# Nanobody substitutions at the surface of BadR

The target is the bacterial transcriptional activator BadR: MAQSAALLAQSETEGPDALSRDDPKLGLRAWLRLFGCSTLIENEIRKRLREEFDFTLPRFDLLAQLDKAEDGLVLGEASRRLMVSAGNITAITEGLLKTGYIVRDPDPNDKRVQRIRMTHAGRAAFKVMASAHADWINELFSALSAEEITALDRTLTKLKHGLQARLEK

The starting binder is a nanobody: DVQLQASGGGSVQAGGSLRLSCVASQNIDLDYVVGWYRQVPGSQRERVALIIVDNPSYAGSVEGRFTISRDNAKNSIYLQMNNLKPEDSAVYYCRARGSKSYWGQGTQVTVSS

Co-folded model of the target and the binder:
Amino acid sequence: MAQSAALLAQSETEGPDALSRDDPKLGLRAWLRLFGCSTLIENEIRKRLREEFDFTLPRFDLLAQLDKAEDGLVLGEASRRLMVSAGNITAITEGLLKTGYIVRDPDPNDKRVQRIRMTHAGRAAFKVMASAHADWINELFSALSAEEITALDRTLTKLKHGLQARLEK
Amino acid sequence: DVQLQASGGGSVQAGGSLRLSCVASQNIDLDYVVGWYRQVPGSQRERVALIIVDNPSYAGSVEGRFTISRDNAKNSIYLQMNNLKPEDSAVYYCRARGSKSYWGQGTQVTVSS
């Protein structure tokens, strides 16, 4: 946090950029903007989930993944999709079990493995929270045109694929 | 559109009880997060209690004293307020959130020392 803040401050003192790919600071400036925006957005979403629904972002994110997986997820798969540790996925899951929004059962194909899925109550809760979340995201991105958002999405998708290829080895 | 009609406010001495009611113009079910909010003049509206499906939650200042409930058969949301304090005095608004938020007109609660 403190190191990222210092790097962000340095980036803000540099003027508008027409620099080429040969600029050694190009990637750093892009990283500083990406990190800053990501932090601002995540903090605001976390705040609104608490204020509107008394809910947490990790629990919301797990429900979002389960919404995409109608047959549920094995816990290891959920951990990978959320990019969290096995200990963290267990804690998130225990919190959601208490709400009745998910259930946990042995996997039908391997009873040594636990599978989680959303309940009817979980789908109802997630539907309302997801609707609010979509509205918040649209508001938070309101400074960008649809064209700019599309270009951003495409560029970040390319970066994500490159990172996955480089770091998964 | 959902219309919400709040009632049950009034004046009570500290330590007393009141029950607020909120009736919806149409069926509200699991697709609606329901709650009660309050506002004193010059302040922001603050959440008092909320129900998501069957899970109630409360602001710390009212926990243990207030109980939110819903009766889907009667399209109604309730707030039982016990051991009332002067700082609980406010206009209380019910809310139902589906794809949009709908608000009741408010009901005044006044707690005297």

The site is largely helical. BadR's Phe53, Tyr101, Ala121, Ala125 and Val128 offer nonpolar surface, and its charged residues include Glu52, Asp54, Lys127 and Asp135. All structures and outcomes here are model predictions, untested by experiment.

Numbering is sequential along each chain, with no antibody scheme. Every substitution is in the nanobody, and each candidate is compared with the parent sequence, the best design so far.

## Candidate 1: Asp31Met, Val33Phe, Arg97Val

What follows from making two CDR1 positions and one CDR3 position more hydrophobic?

Prediction: The candidate ranks far lower, with no reliable pose. In the parent sequence, Asp31 and Arg97 form salt bridges with target Lys127 and Asp135, while Val33 rests against target Phe53 and Val128. Lost charge pairing or crowding by the new ring could be responsible.

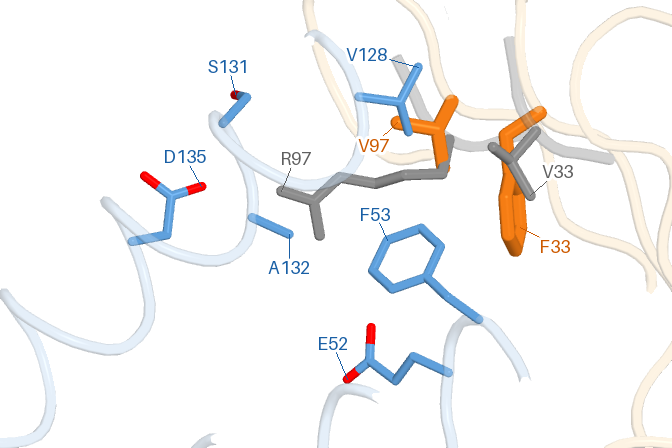
Arg97Val and Val33Phe near target Phe53, Val128 and Asp135, with old side chains gray, new ones orange and target residues blue. Only one of the repeated predictions is pictured each time, with dashes for its possible hydrogen bonds; the text follows the consensus of the predictions, so the two can differ.

## Candidate 2: Asn55His

Can histidine stand in for this CDR2 asparagine?

Prediction: The calculation strongly disfavors it and finds no dependable binding mode. Asn55 lies against target Thr99 and Tyr101, hydrogen bonding to the former's backbone and to the latter. A ring probably cannot reproduce the small amide's bonding geometry.

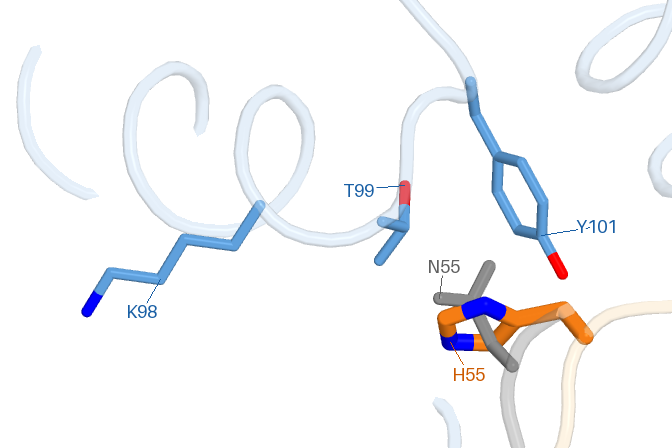
Asn55His beside target Thr99 and Tyr101.

## Candidate 3: Val53Tyr, Ser57Asn, Ser99Asp

How do larger polar residues fare in CDR2 and CDR3?

Prediction: They rank much worse, and placement becomes uncertain. Val53 originally fits against target Tyr101, Ala121 and Ala125, Ser57 hydrogen bonds to target Asp54, and Ser99 only grazes the target. Tyrosine may overfill the valine's space, though no substitution is isolated here.

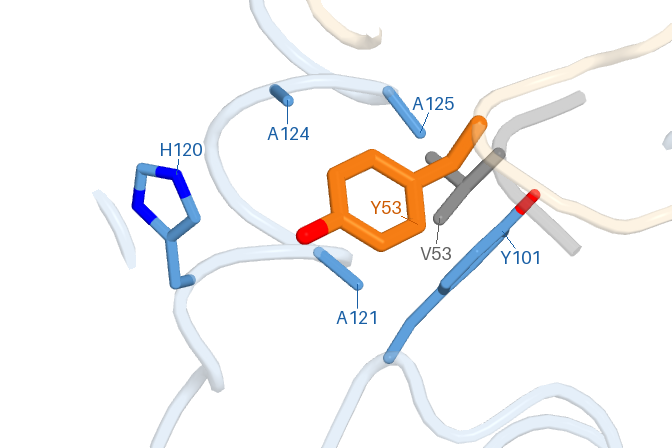
Val53Tyr among target Tyr101, Ala121, Ala124 and Ala125.

## Candidate 4: Ile52Phe, Ser57Ala, Ser99Ala

What happens when CDR2 gains a ring and two serines become alanine?

Prediction: The ranking falls steeply, with no credible pose. Ile52 normally contacts target Phe53 and Ala125, where phenylalanine may be too bulky. Alanine at 57 also lacks the hydroxyl that bonds to target Asp54, so the cause is ambiguous.

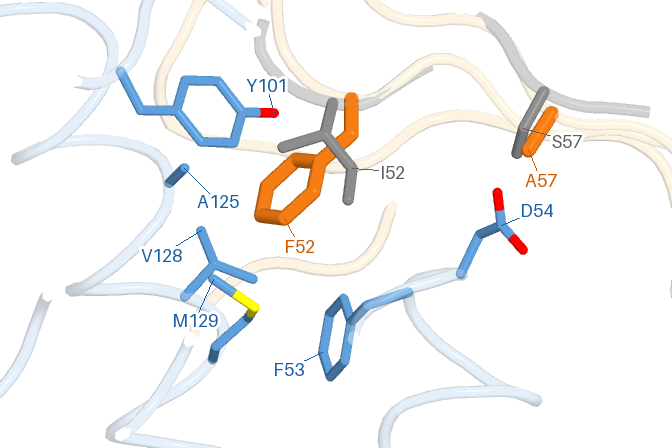
Ile52Phe and Ser57Ala near target Phe53, Asp54, Tyr101 and Ala125.

## Candidate 5: Asp31Asn

What does neutralizing this CDR1 acid do?

Prediction: The rank is essentially unchanged, and the parent sequence stays. The salt bridge to target Lys127 gives way to light contact with target Ala124 and Val128, suggesting that this charge pair contributes little.

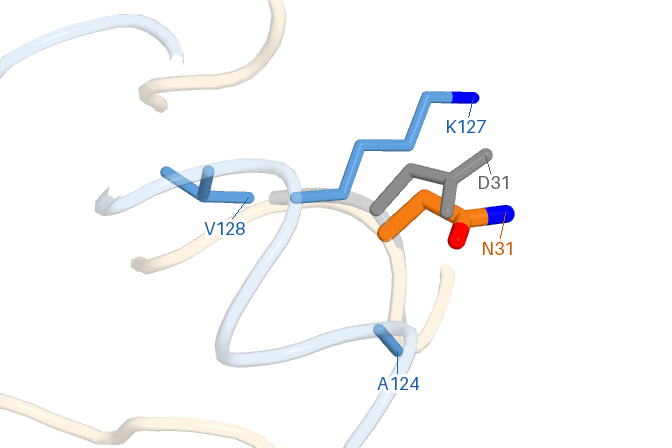
Asp31Asn near target Ala124, Lys127 and Val128.

## Candidate 6: Ser57Asp

How is an acid received at this CDR2 position?

Prediction: It ranks far worse, without a trustworthy pose. Serine can donate a hydrogen bond to target Asp54. Aspartate instead brings a like charge beside it, making repulsion a likely explanation.

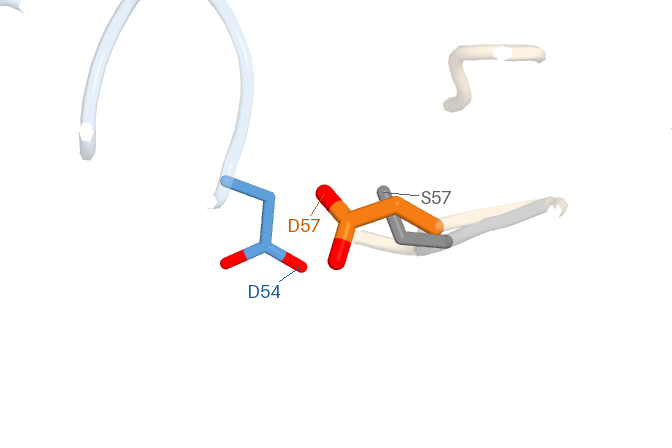
Ser57Asp beside target Asp54, with the variant laid onto the earlier design's pose.

## Candidate 7: Val53Phe

What does an aromatic ring do at position 53 of CDR2?

Prediction: This candidate is heavily disfavored and cannot be placed reliably. Valine sits against target Tyr101 and the helix carrying Ala121 and Ala125. Together with the earlier tyrosine candidate, this suggests too little room for a ring.

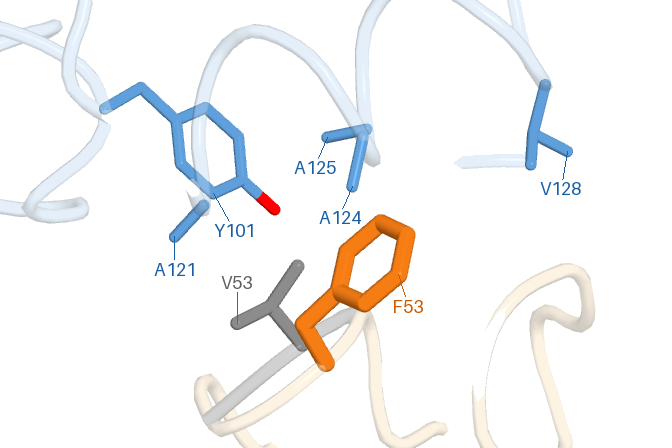
Val53Phe near target Tyr101, Ala121, Ala125 and Val128.

## Candidate 8: Gly98His

How does histidine compare with this CDR3 glycine?

Prediction: It ranks much lower, and no convincing complex emerges. Gly98 only brushes target Val128 and Ser131, so lost contacts explain little. A large side chain may disturb the loop.

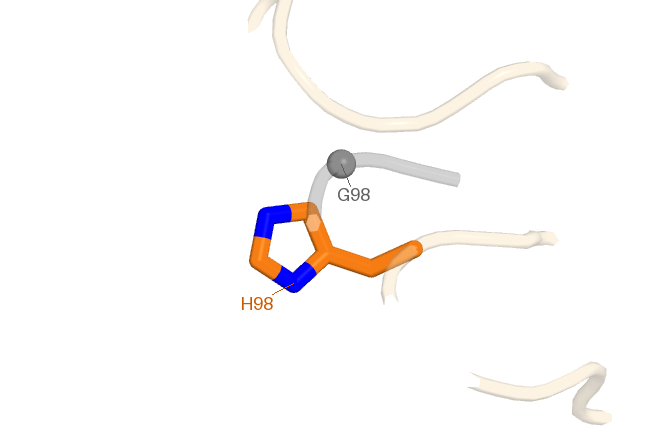
Gly98His, with no target residue close enough to be drawn.

## Candidate 9: Ser99Ile

What is the effect of a branched hydrocarbon in CDR3?

Prediction: The candidate ranks lower. Serine lightly touches target Ser131 and Asp135, whereas isoleucine grazes only Ser131. Nearby Arg97 loses its contact with target Ala132 and its salt bridge to Asp135, which plausibly accounts for the drop.

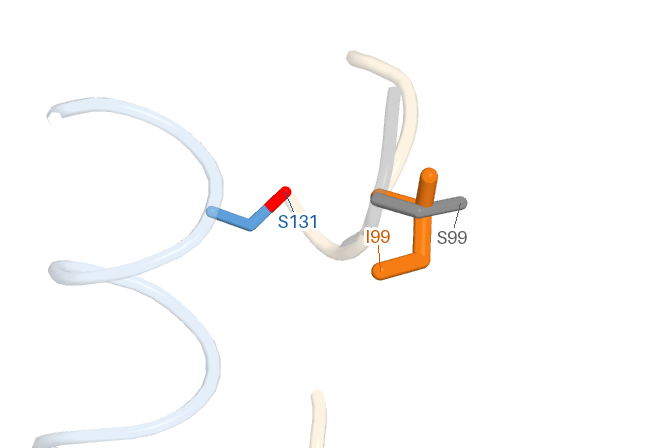
Ser99Ile near target Ser131.

## Candidate 10: Asp31Gly

What if position 31 has no side chain?

Prediction: The calculation disfavors it. The bridge to target Lys127 disappears, leaving faint contact with Val128, and binder Arg97 loses target Ala132 and Asp135. Since asparagine gives up the Lys127 bridge without penalty, added flexibility and the disturbance of Arg97 are likelier causes.

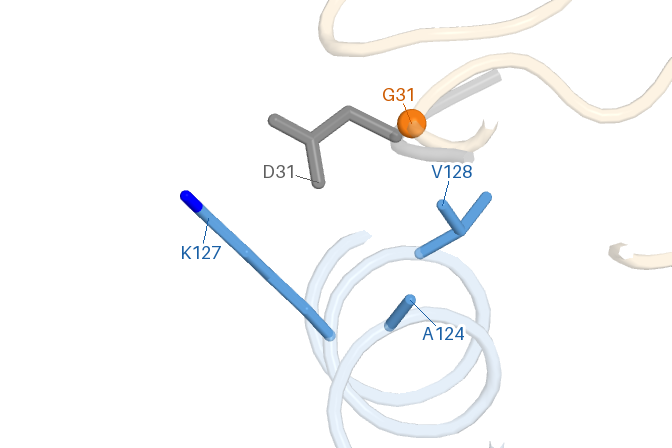
Asp31Gly near target Ala124, Lys127 and Val128.

## Candidate 11: Gly98Ala

Does a single methyl group matter at position 98?

Prediction: Alanine ranks worse. It keeps glycine's marginal contact with target Val128 but not with Ser131, and Arg97 again parts from target Ala132 and Asp135. The cost seems to come through that neighboring arginine.

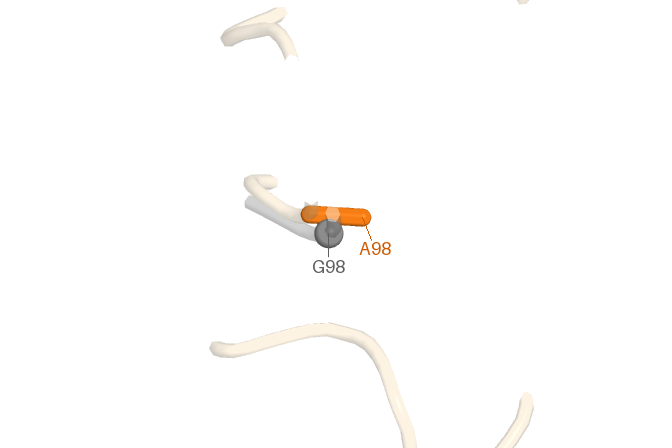
Gly98Ala, with no target residue near enough to appear.

## Candidate 12: Ser99Asp

How does this CDR3 substitution fare alone?

Prediction: It ranks higher and becomes the parent sequence. Aspartate, like serine, only skims target Ser131 and Asp135, so the contacts do not explain the gain. The result suggests that Candidate 3 suffered from its other substitutions.

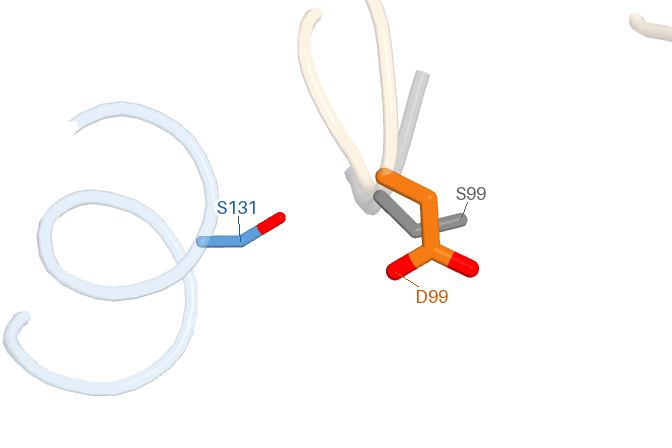
Ser99Asp near target Ser131.

## Candidate 13: Asp31Asn

What does this substitution do with Asp99 present?

Prediction: It is now favored and joins Asp99 in the parent sequence. In this background Asp31 has no salt bridge and merely brushes target Val128, while asparagine also grazes Ala124. Shedding an unpaired charge near nonpolar surface may help, which would explain why the outcome depends on background.

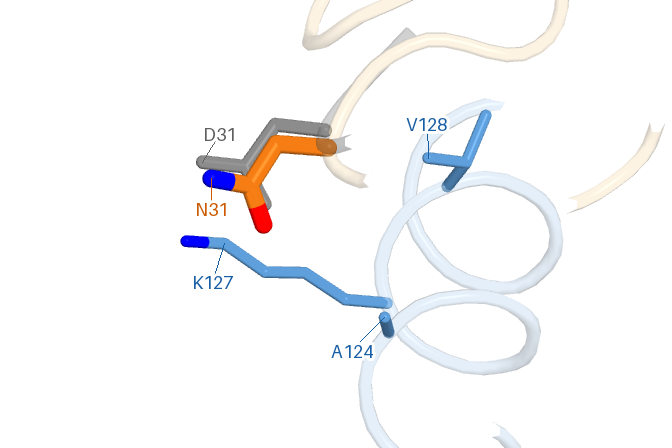
Asp31Asn in the Asp99 background, near target Ala124, Lys127 and Val128.

## Candidate 14: Ile52Leu, Asp54Ile, Gly98Ser

How do two aliphatic substitutions in CDR2 combine with a CDR3 serine?

Prediction: The candidate ranks about level and is not kept. Leu52 retains isoleucine's contacts with target Phe53, Tyr101 and Ala125 and adds Phe55 and Met129. Binder Ile54 reaches target Gly100, Tyr101 and Ala121, where aspartate had no stable partner, and Ser98 stays peripheral.

Binder Val53 gains target Ala124. Arg97, however, trades target Ser131 and Ala132 for a salt bridge to Glu52, and binder Arg47 loses its packing against target Asp54. Gains and losses may cancel.

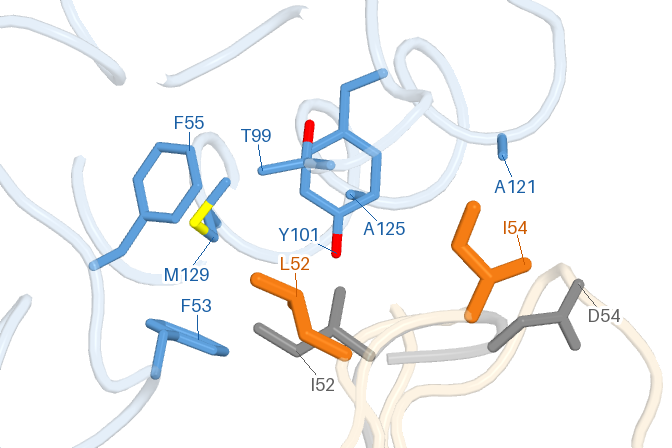
Ile52Leu and Asp54Ile near target Phe53, Phe55, Tyr101, Ala121 and Met129.

## Candidate 15: Val33Ala, Ile52Leu, Gly98Ser

What if Leu52 and Ser98 come with a smaller CDR1 residue?

Prediction: This combination ranks better, and all three substitutions enter the parent sequence. Leu52 again extends to target Phe55 and Met129, while Ser98, like glycine, grazes Val128 and Ser131. Ala33 keeps target Phe53 but releases Val128. Binder Tyr32 now meets target Ala124 and Val128, and binder Val53 gains Ala124.

The smaller residue may let the helix settle closer, but no substitution can take sole credit. The contacts do not show why serine is accepted at 98 here when alanine alone is disfavored.

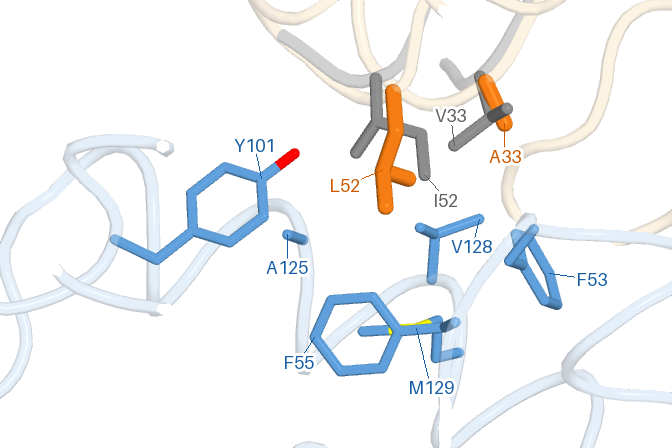
Ile52Leu and Val33Ala near target Phe53, Phe55, Val128 and Met129.

## Candidate 16: Asp54Ser, Arg97Tyr, Ser98Gly

What comes of a CDR3 tyrosine, a CDR2 serine and restoring glycine at 98?

Prediction: The candidate ranks far lower. Tyr97 keeps target Val128 and Ala132 and adds Phe53, but loses arginine's hydrogen bond to Ser131 and salt bridge to Asp135. Binder Ser54 and Gly98 touch the target only lightly, like their predecessors.

Although Leu52 gains target Val128, Tyr32 loses Ala124, Ala33 loses Phe53, and Arg47 loses its bond to the backbone of target Arg50. Removing Arg97 is a plausible cause, though it is not isolated.

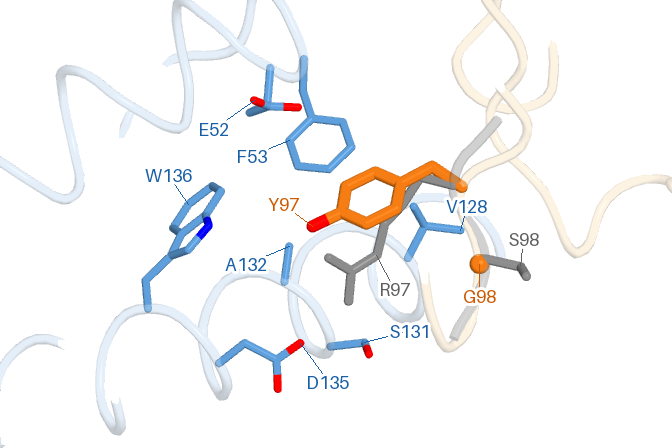
Arg97Tyr and Ser98Gly near target Phe53, Val128, Ser131, Ala132 and Asp135.

## Candidate 17: Asn55Tyr

How does tyrosine compare with asparagine at position 55?

Prediction: It is disfavored, so the parent sequence stays. The ring still lies against target Thr99 and Tyr101 but loses the hydrogen bonds to them. A new bond from binder Tyr37 to the backbone of target Glu52 apparently does not compensate. As with histidine, the amide seems hard to replace.

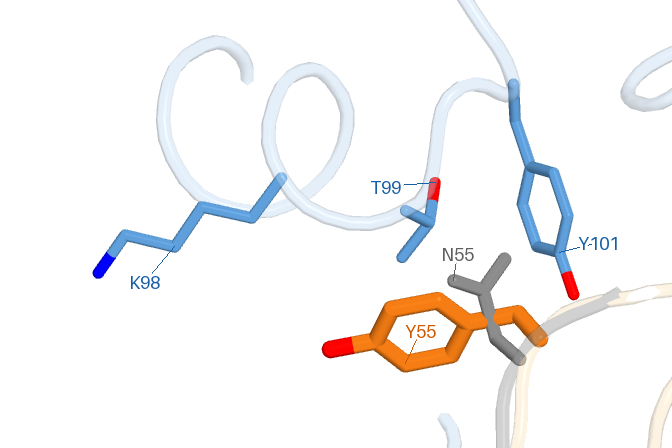
Asn55Tyr beside target Thr99 and Tyr101.

## The resulting design

Candidate 15 is the best overall: DVQLQASGGGSVQAGGSLRLSCVASQNIDLNYAVGWYRQVPGSQRERVALILVDNPSYAGSVEGRFTISRDNAKNSIYLQMNNLKPEDSAVYYCRARSDKSYWGQGTQVTVSS

It carries Asp31Asn, Val33Ala, Ile52Leu, Gly98Ser and Ser99Asp, ranks far higher than the start, and has a confidently predicted interface.

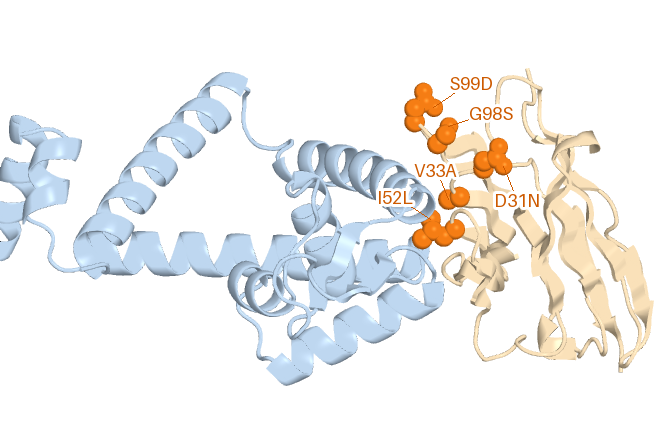
The whole final complex, with BadR pale blue, the nanobody pale orange and side chains that differ from the start as orange spheres.

## What BadR wants from a binder

The predictions favor a center of modestly sized nonpolar side chains. Binder Ala33, Leu50 and Leu52 gather on target Phe53, with Leu52 also reaching Phe55, Tyr101, Ala125 and Met129. Binder Val53 and Tyr32 cover the helix from target Ala121 to Val128.

Around this center, they favor well-matched polar groups: an amide at binder position 55 for target Thr99 and Tyr101, a hydroxyl at 57 for target Asp54, and arginine at 97 for target Ser131 and Asp135. Binder Arg47 holds target Asp54 and the backbone of Arg50 and Glu51, while Arg95 pairs with target Glu52, though neither arginine is varied here. At the edge, the calculation prefers Asp99, whose backbone bonds to target Ser131 in the final design, and Asn31 alongside it.

The predictions argue against rings at binder positions 53 and 55, an acid at 57, glycine at 31, histidine or alanine at 98, and isoleucine at 99. Phenylalanine at 33 or 52 and replacement of Arg97 are also suspect, although they appear only in combinations.